# Fitting an antibody to the loops and tail of an HPr domain

An exposed patch of charged side chains and backbone groups is already well served by water, so a binder must replace the hydrogen bonds it displaces. This HPr domain-containing protein from Eubacteriales poses that problem, with lysine- and arginine-bearing loops beside an acidic tail.

Target: MTFYVKLNEINDVYKLVETLLAFNGEVDMTSGRYTVDGRSILGIFSLDLRKPVKVTLHKGQGEDADKGMDALMEKLKPFLCDPE

Starting antibody Fv: VH: QVQLTESGPGLVAPSQSLSITCTVSGFSLTDYGVHWVRQPPGKGLEWLVVIYYFGIEFYNSALKSRLSISKDNSKSQVFLKMNSLQTDDTAMYYCARSGSFAYWGQGTTLTVSS VL: DIELTQSPATLSVTPGDSVSLSCRASQSVSAYLHWYQQKSHESPRLLIKYADELESGIPSRFSGSGSGTDFTLSINSVETEDFGMYFCQQRYSSVYTFGGGTKLEIK

Predicted starting complex, target first:
Amino acid sequence: MTFYVKLNEINDVYKLVETLLAFNGEVDMTSGRYTVDGRSILGIFSLDLRKPVKVTLHKGQGEDADKGMDALMEKLKPFLCDPE
Amino acid sequence: QVQLTESGPGLVAPSQSLSITCTVSGFSLTDYGVHWVRQPPGKGLEWLVVIYYFGIEFYNSALKSRLSISKDNSKSQVFLKMNSLQTDDTAMYYCARSGSFAYWGQGTTLTVSS
Amino acid sequence: DIELTQSPATLSVTPGDSVSLSCRASQSVSAYLHWYQQKSHESPRLLIKYADELESGIPSRFSGSGSGTDFTLSINSVETEDFGMYFCQQRYSSVYTFGGGTKLEIK
């Protein structure tokens, strides 16, 4: 699952990472050709945050992989933006 | 090749509703959203509304009570509806693919006149 | 809503002149500001993304600068094909807005 976020301020990064703790799986964040761990604060700050950042969610395995996705997307809404 | 094409009624009486369609090709509505932008004759551009690929919608604050947007992903169509038309809604109506607006339709003219 | 104010409303120039167009935002839009050209009877054409990134296929005589609230589109040595309308647009907010435009016309 792929979407774009705007991270206009430093606190947006911390809030986004905190929100993504609820996701069961791996999170990648991409800007241009650079991809980092979406739960690594230092990794995220290495990206160009003056442009939309692509978030890719890789669901974990098992029966519960899709659990809570609608609630997660509602919590992500303040960060969501148009693709690049 | 990315293309967007608007189609609409052309002429509508005041107080009626507008319904216009954006038909897209060269990309999927599951990958990109679509925006509507209008331009009154001889005037600037006014952003109206967007539907994102995952279905979230954002509206021009001044027009929100009169606008709705929907889409049919399988038909590659996005639908704009505007209620309670007035003569100052006369404009060229464009759709544009989400992002940096690199791709626009050619526009469709709406005239609101008795 | 974020208001964008473009100035001047009209620029009258001779081909070969260099010009700058201003766009000012009512609050910070970071680098989320794009520039478009629109010629008569045409759809807008994207020129500059994210304040200073030239869109593919746009001549290098176009350049953009600024961040926050004050932005500039520069055209170095205007050519006859450059006459028309220029709009700035912000996508910092989920509610997008355009500036009122600057008309670039032949003197």

All structures and binding effects here come from computation, not experiment. Numbering runs sequentially along each chain, not by an antibody convention. Antibody residues are marked heavy or light, and each variant is built on and compared with the best design so far.

## Around the target's Asp82 and Arg50

What happens with arginine in place of heavy Tyr53, heavy Phe58 and light Tyr32?

Prediction: The complex is stabilized, and all three replacements are carried forward. Light Tyr32 lay against the target's Arg50, Lys51 and Pro52, whereas arginine hydrogen-bonds to Asn8 and the backbone of Leu7, Leu49 and Arg50. Heavy Arg53 gives up target Phe3 but bonds through its backbone to Asp82, and heavy Arg58 trades packing on Lys77 for a bond to its backbone. Arginine suits exposed carbonyls, though no single replacement can take the credit.

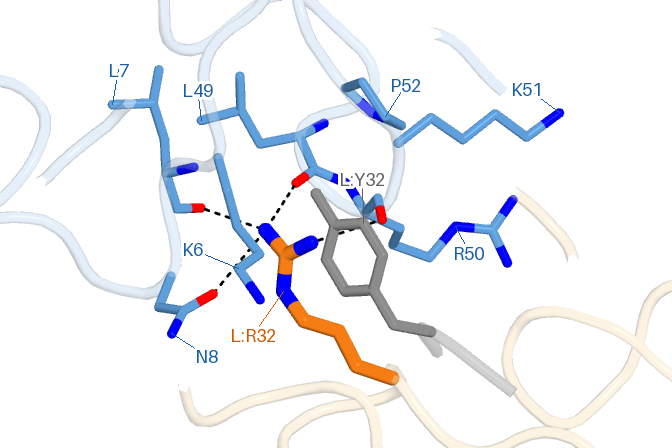
Arginine (orange) in place of light Tyr32 (gray), with target residues in blue, including Leu7, Asn8, Leu49 and Arg50. The close-ups each come from a single predicted structure, whose polar contacts are dashed; only those that persist from model to model count as bonds in the text.

How does glutamate fare in place of heavy Tyr52?

Prediction: Affinity increases, and the glutamate stays. Both side chains pack against the target's Asp82, but glutamate brings a like charge close to it, and heavy Arg53 loses its bond to the target's Thr2 backbone. These contacts do not explain the gain.

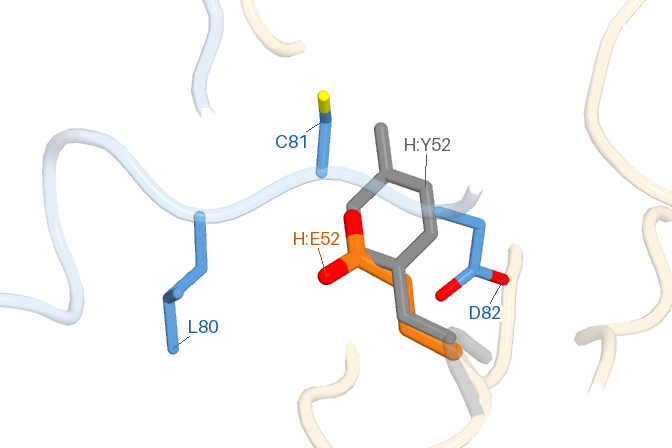
Glutamate in place of heavy Tyr52, beside target Leu80, Cys81 and Asp82.

## The light-chain loops and the heavy-chain flank

What about asparagine in place of heavy Ser100, with methionine in place of light Tyr50?

Prediction: The calculation disfavors this pair. Light Tyr50 rested on the target's Arg50, Lys51 and Glu84 and hydrogen-bonded to Glu84. Methionine, with neither ring nor hydroxyl, keeps only Arg50. Heavy Asn100 also loses serine's faint contact with Glu84, so both may contribute.

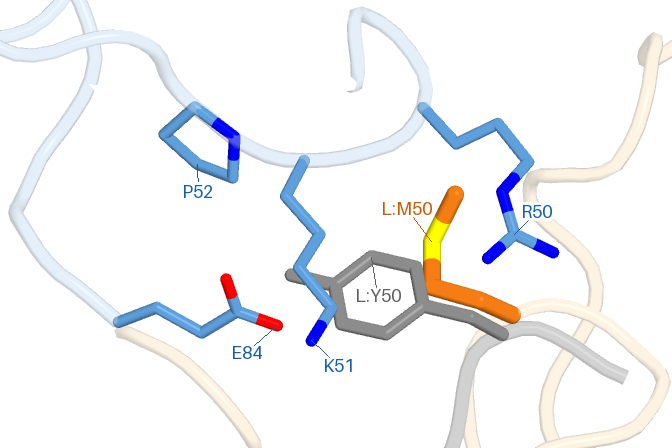
Methionine in place of light Tyr50, near target Arg50, Lys51 and Glu84.

What does aspartate do in place of light Tyr92?

Prediction: Binding weakens sharply. The backbone bonds to the target's Lys6 and Asn8 survive, but tyrosine's packing on Asn8 and hydrogen bond to Glu9 disappear. The short side chain probably cannot cover this loop, and its charge may sit poorly near Glu9.

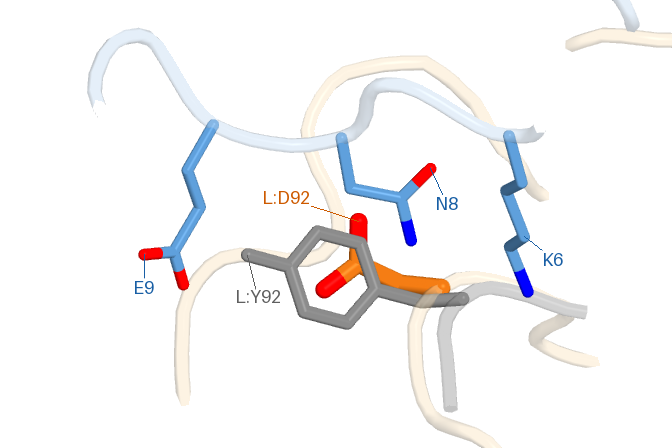
Aspartate in place of light Tyr92, with target Lys6, Asn8 and Glu9.

Does tryptophan in place of heavy Arg58 make a difference?

Prediction: Affinity is essentially unchanged, so arginine remains. It had been bonding to the backbone of the target's Leu80, while tryptophan finds no lasting contact. That bond appears to be worth little.

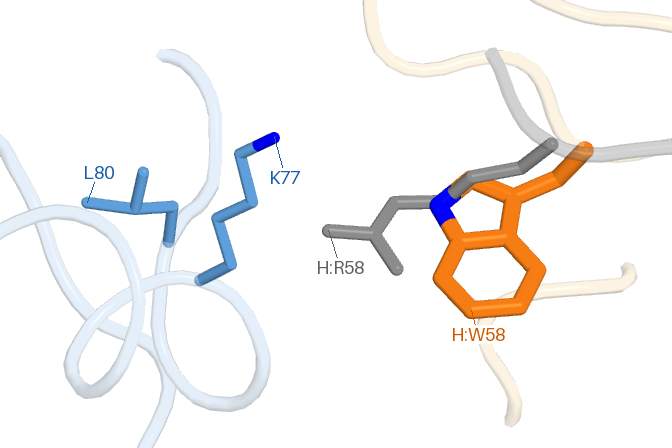
Tryptophan in place of heavy Arg58, near target Lys77 and Leu80.

What follows from methionine in place of heavy Tyr32, aspartate in place of heavy Ser98 and tryptophan in place of light Tyr50?

Prediction: Together they destabilize the complex. Heavy Met32 preserves packing on the target's Pro83, but heavy Asp98 swaps serine's hydrogen bond to Asp82 for a like-charge encounter. Light Trp50 packs on the target's Lys51, Pro52 and Glu84 without bonding to Glu84. Either lost hydroxyl bond could matter.

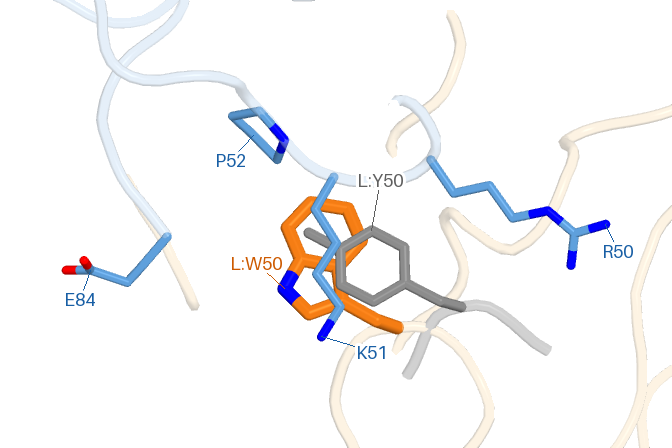
Tryptophan in place of light Tyr50, alongside target Lys51, Pro52 and Glu84.

And isoleucine in place of light Val29, with tyrosine in place of light Arg32?

Prediction: This variant is expected to hurt binding. Neither residue at light 29 steadily touches the target. The restored tyrosine packs on target Lys6, Arg50, Lys51 and Pro52 but makes none of arginine's hydrogen bonds, suggesting that this spot prefers polar partners. Several heavy-chain contacts with Asp82 also rearrange.

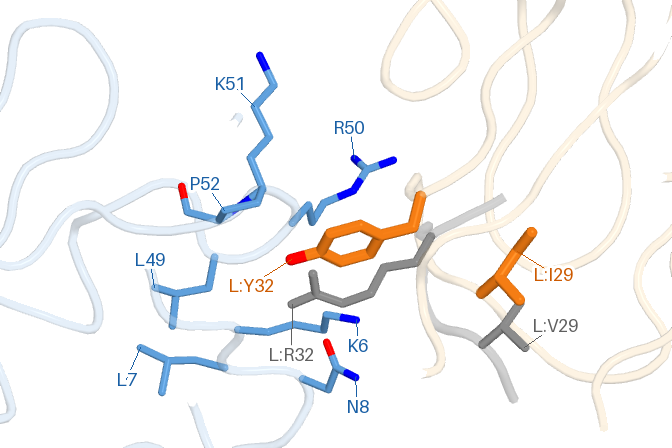
Tyrosine in place of light Arg32 and isoleucine in place of light Val29, with target Leu7, Asn8, Leu49 and Arg50.

## The target's helix, tail and basic loops

How does the design respond to alanine in place of heavy Arg53 and valine in place of heavy Ile56?

Prediction: Affinity decreases. Heavy Val56 keeps isoleucine's contacts with the target's Lys77 and Leu80 and adds Met73. Alanine loses both arginine's packing on Asp82 and the backbone bond to it, making heavy 53 the likelier source of the decline.

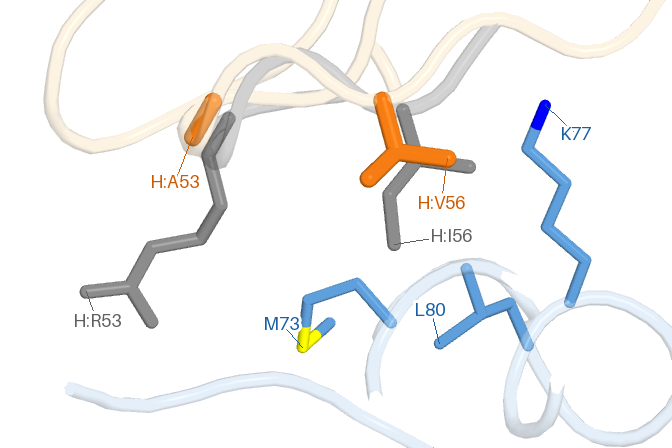
Valine in place of heavy Ile56 and alanine in place of heavy Arg53, with the old binder overlaid on the new pose near target Met73, Lys77 and Leu80.

What is the effect of aspartate in place of light Glu53 and asparagine in place of light Tyr92?

Prediction: The complex is strongly destabilized. Light Asp53 maintains the salt bridge to the target's Lys51. Light Asn92 keeps its backbone bonds but loses the Asn8 packing and Glu9 bond, just as aspartate did. Since asparagine is neutral, the missing tyrosine side chain is a more plausible shared cause than charge.

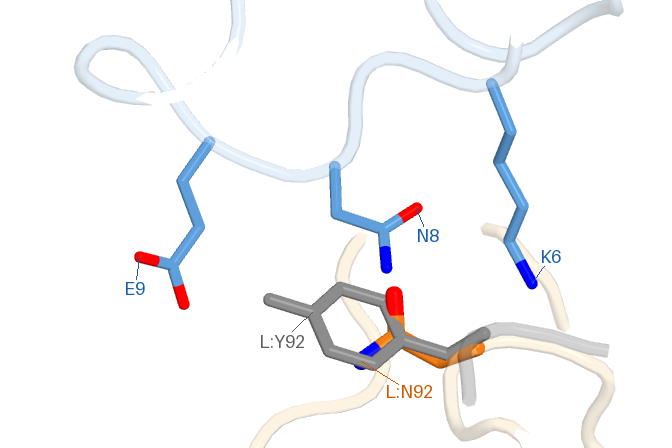
Asparagine in place of light Tyr92, facing target Lys6, Asn8 and Glu9.

What comes of histidine in place of heavy Arg97 and threonine in place of heavy Ser100?

Prediction: The calculation favors the pair, and both are kept. Serine only grazed the target's Glu84, while threonine, a methyl group larger, packs against it. Heavy 97 makes no persistent target contact in either form, though an indirect contribution remains possible.

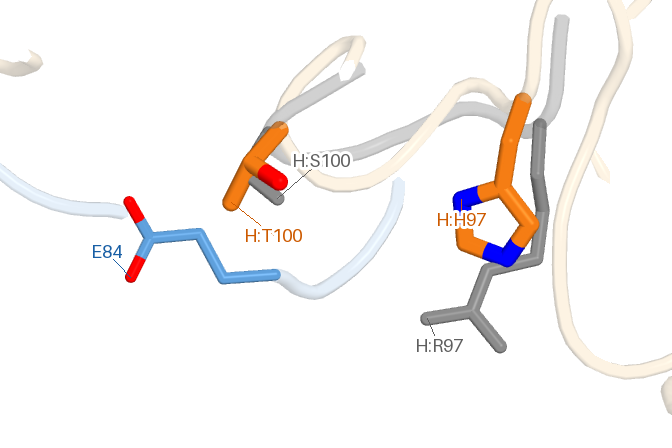
Threonine in place of heavy Ser100 and histidine in place of heavy Arg97, with target Glu84.

How about lysine in place of heavy Tyr32 and tyrosine in place of light Glu53?

Prediction: Binding weakens. Heavy Lys32 still packs on the target's Pro83 and adds a bond to the Glu84 backbone. Light Tyr53, however, forfeits the salt bridge with target Lys51 and gains no steady contact, a loss that may outweigh the new bond.

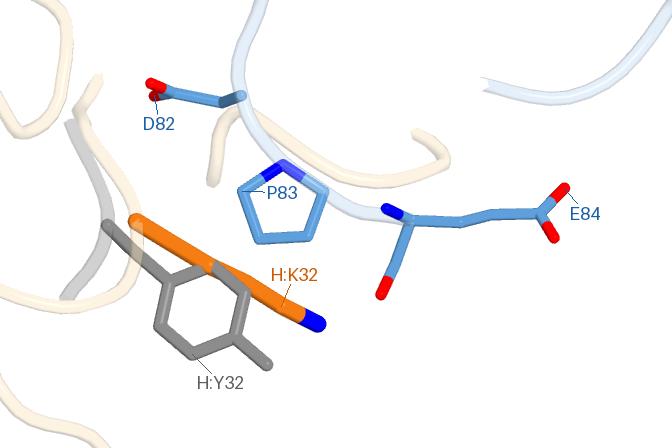
Lysine in place of heavy Tyr32, by target Asp82, Pro83 and Glu84.

What happens with valine in place of light Tyr92?

Prediction: Affinity falls. Valine retains packing and a backbone bond at the target's Asn8, but loses the bonds to Lys6 and Glu9. That residual packing may be why the penalty is milder than with aspartate.

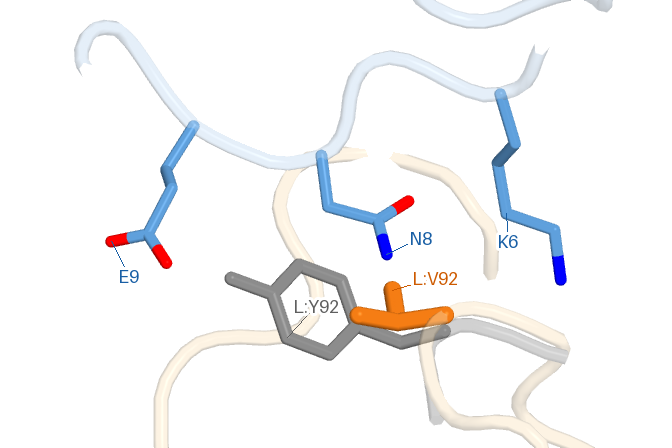
Valine in place of light Tyr92, next to target Lys6, Asn8 and Glu9.

## The heavy-chain loops and their light-chain neighbors

What does histidine in place of heavy Gly33 do, together with tryptophan in place of light Arg32?

Prediction: They weaken binding substantially. Heavy His33 keeps glycine's backbone bond to the target's Asp82 and adds packing and a side-chain bond, but heavy Glu52 and Arg53 lose contacts there, hinting at crowding. Light Trp32 packs broadly and still bonds to target Asn8, yet drops the backbone bonds to Leu7, Leu49 and Arg50.

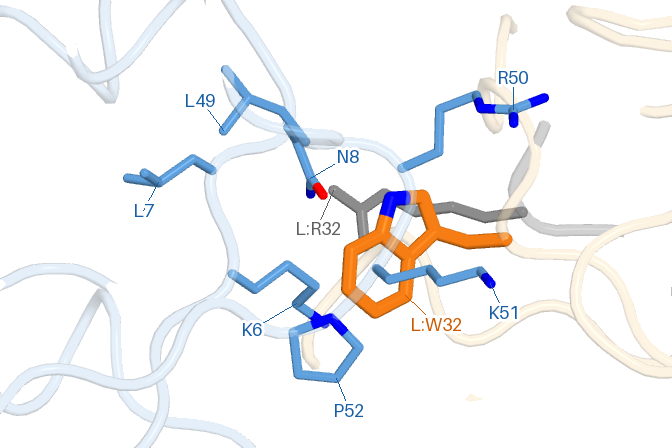
Tryptophan in place of light Arg32, among target Leu7, Asn8, Leu49, Arg50 and Pro52.

What of arginine in place of heavy Gly33, lysine in place of heavy Arg53 and valine in place of heavy Thr100?

Prediction: This variant is heavily disfavored. The original residues engaged the target's Asp82 and Glu84, but the new complex cannot be modelled reliably enough to read its contacts. Crowding at heavy 33 would fit the histidine variant too, although that remains a guess.

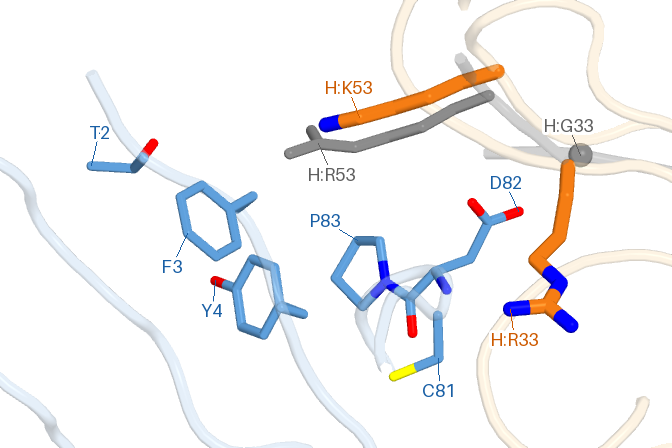
Lysine in place of heavy Arg53 and arginine in place of heavy Gly33, overlaid on the earlier design's pose near target Phe3, Cys81 and Asp82.

How does valine in place of heavy Ile56 fare with asparagine in place of light Ser94?

Prediction: Binding strengthens, and both replacements are retained. Heavy Val56 keeps the target's Lys77 but releases Leu80. Light Ser94 had no steady contact at this stage, whereas asparagine hydrogen-bonds to target Lys6, as light Tyr96 now does too. Better engagement of Lys6 is a plausible explanation, though neither replacement is tested alone.

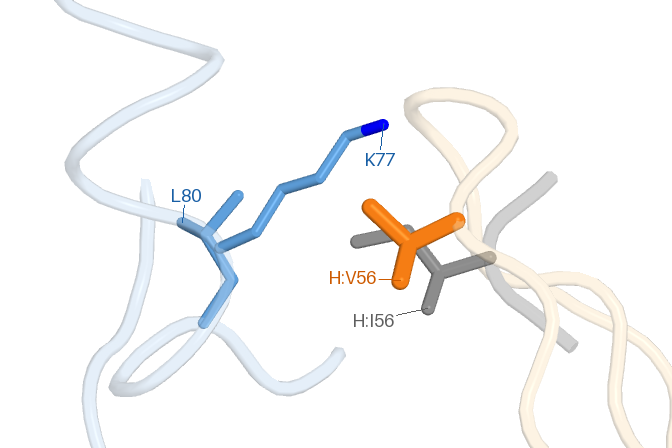
Valine in place of heavy Ile56, near target Lys77 and Leu80.

## The whole interface

That variant is the best overall, with a confidently modelled interface and predicted binding far stronger than at the start. It carries heavy Glu52, Arg53, Val56, Arg58, His97 and Thr100, plus light Arg32 and Asn94.

Final design: VH: QVQLTESGPGLVAPSQSLSITCTVSGFSLTDYGVHWVRQPPGKGLEWLVVIERFGVERYNSALKSRLSISKDNSKSQVFLKMNSLQTDDTAMYYCAHSGTFAYWGQGTTLTVSS VL: DIELTQSPATLSVTPGDSVSLSCRASQSVSARLHWYQQKSHESPRLLIKYADELESGIPSRFSGSGSGTDFTLSINSVETEDFGMYFCQQRYSNVYTFGGGTKLEIK

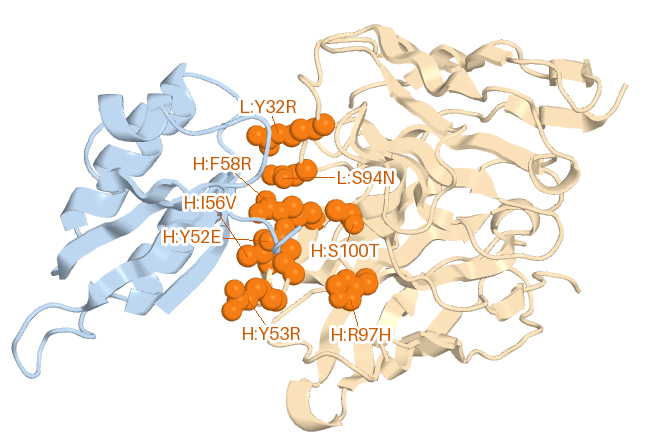
The final complex, with the target pale blue, the binder pale orange and side chains that differ from the start as orange spheres.

Against the target's loops, the predictions favor tyrosine at light 92, covering Asn8, and arginine at light 32, bonding to Asn8 and the Leu49 and Arg50 backbone. Short side chains at light 92 are disfavored, as are variants with rings at light 32. The preferred design also offers target Lys6 a polar partner at light 94 and Lys51 an acid at light 53.

Along the tail, the predictions favor glycine at heavy 33, arginine at heavy 53 and serine at heavy 98 around target Asp82, with heavy Thr100 and light Tyr50 meeting Glu84. Most of these preferences rest on combined replacements. Glutamate at heavy 52 is favored on its own despite the neighboring like charge, while heavy 58 accepts arginine or tryptophan. Overall, the calculations argue against adding bulk at heavy 33 or giving up polar partners for Lys51, Asp82 and Glu84.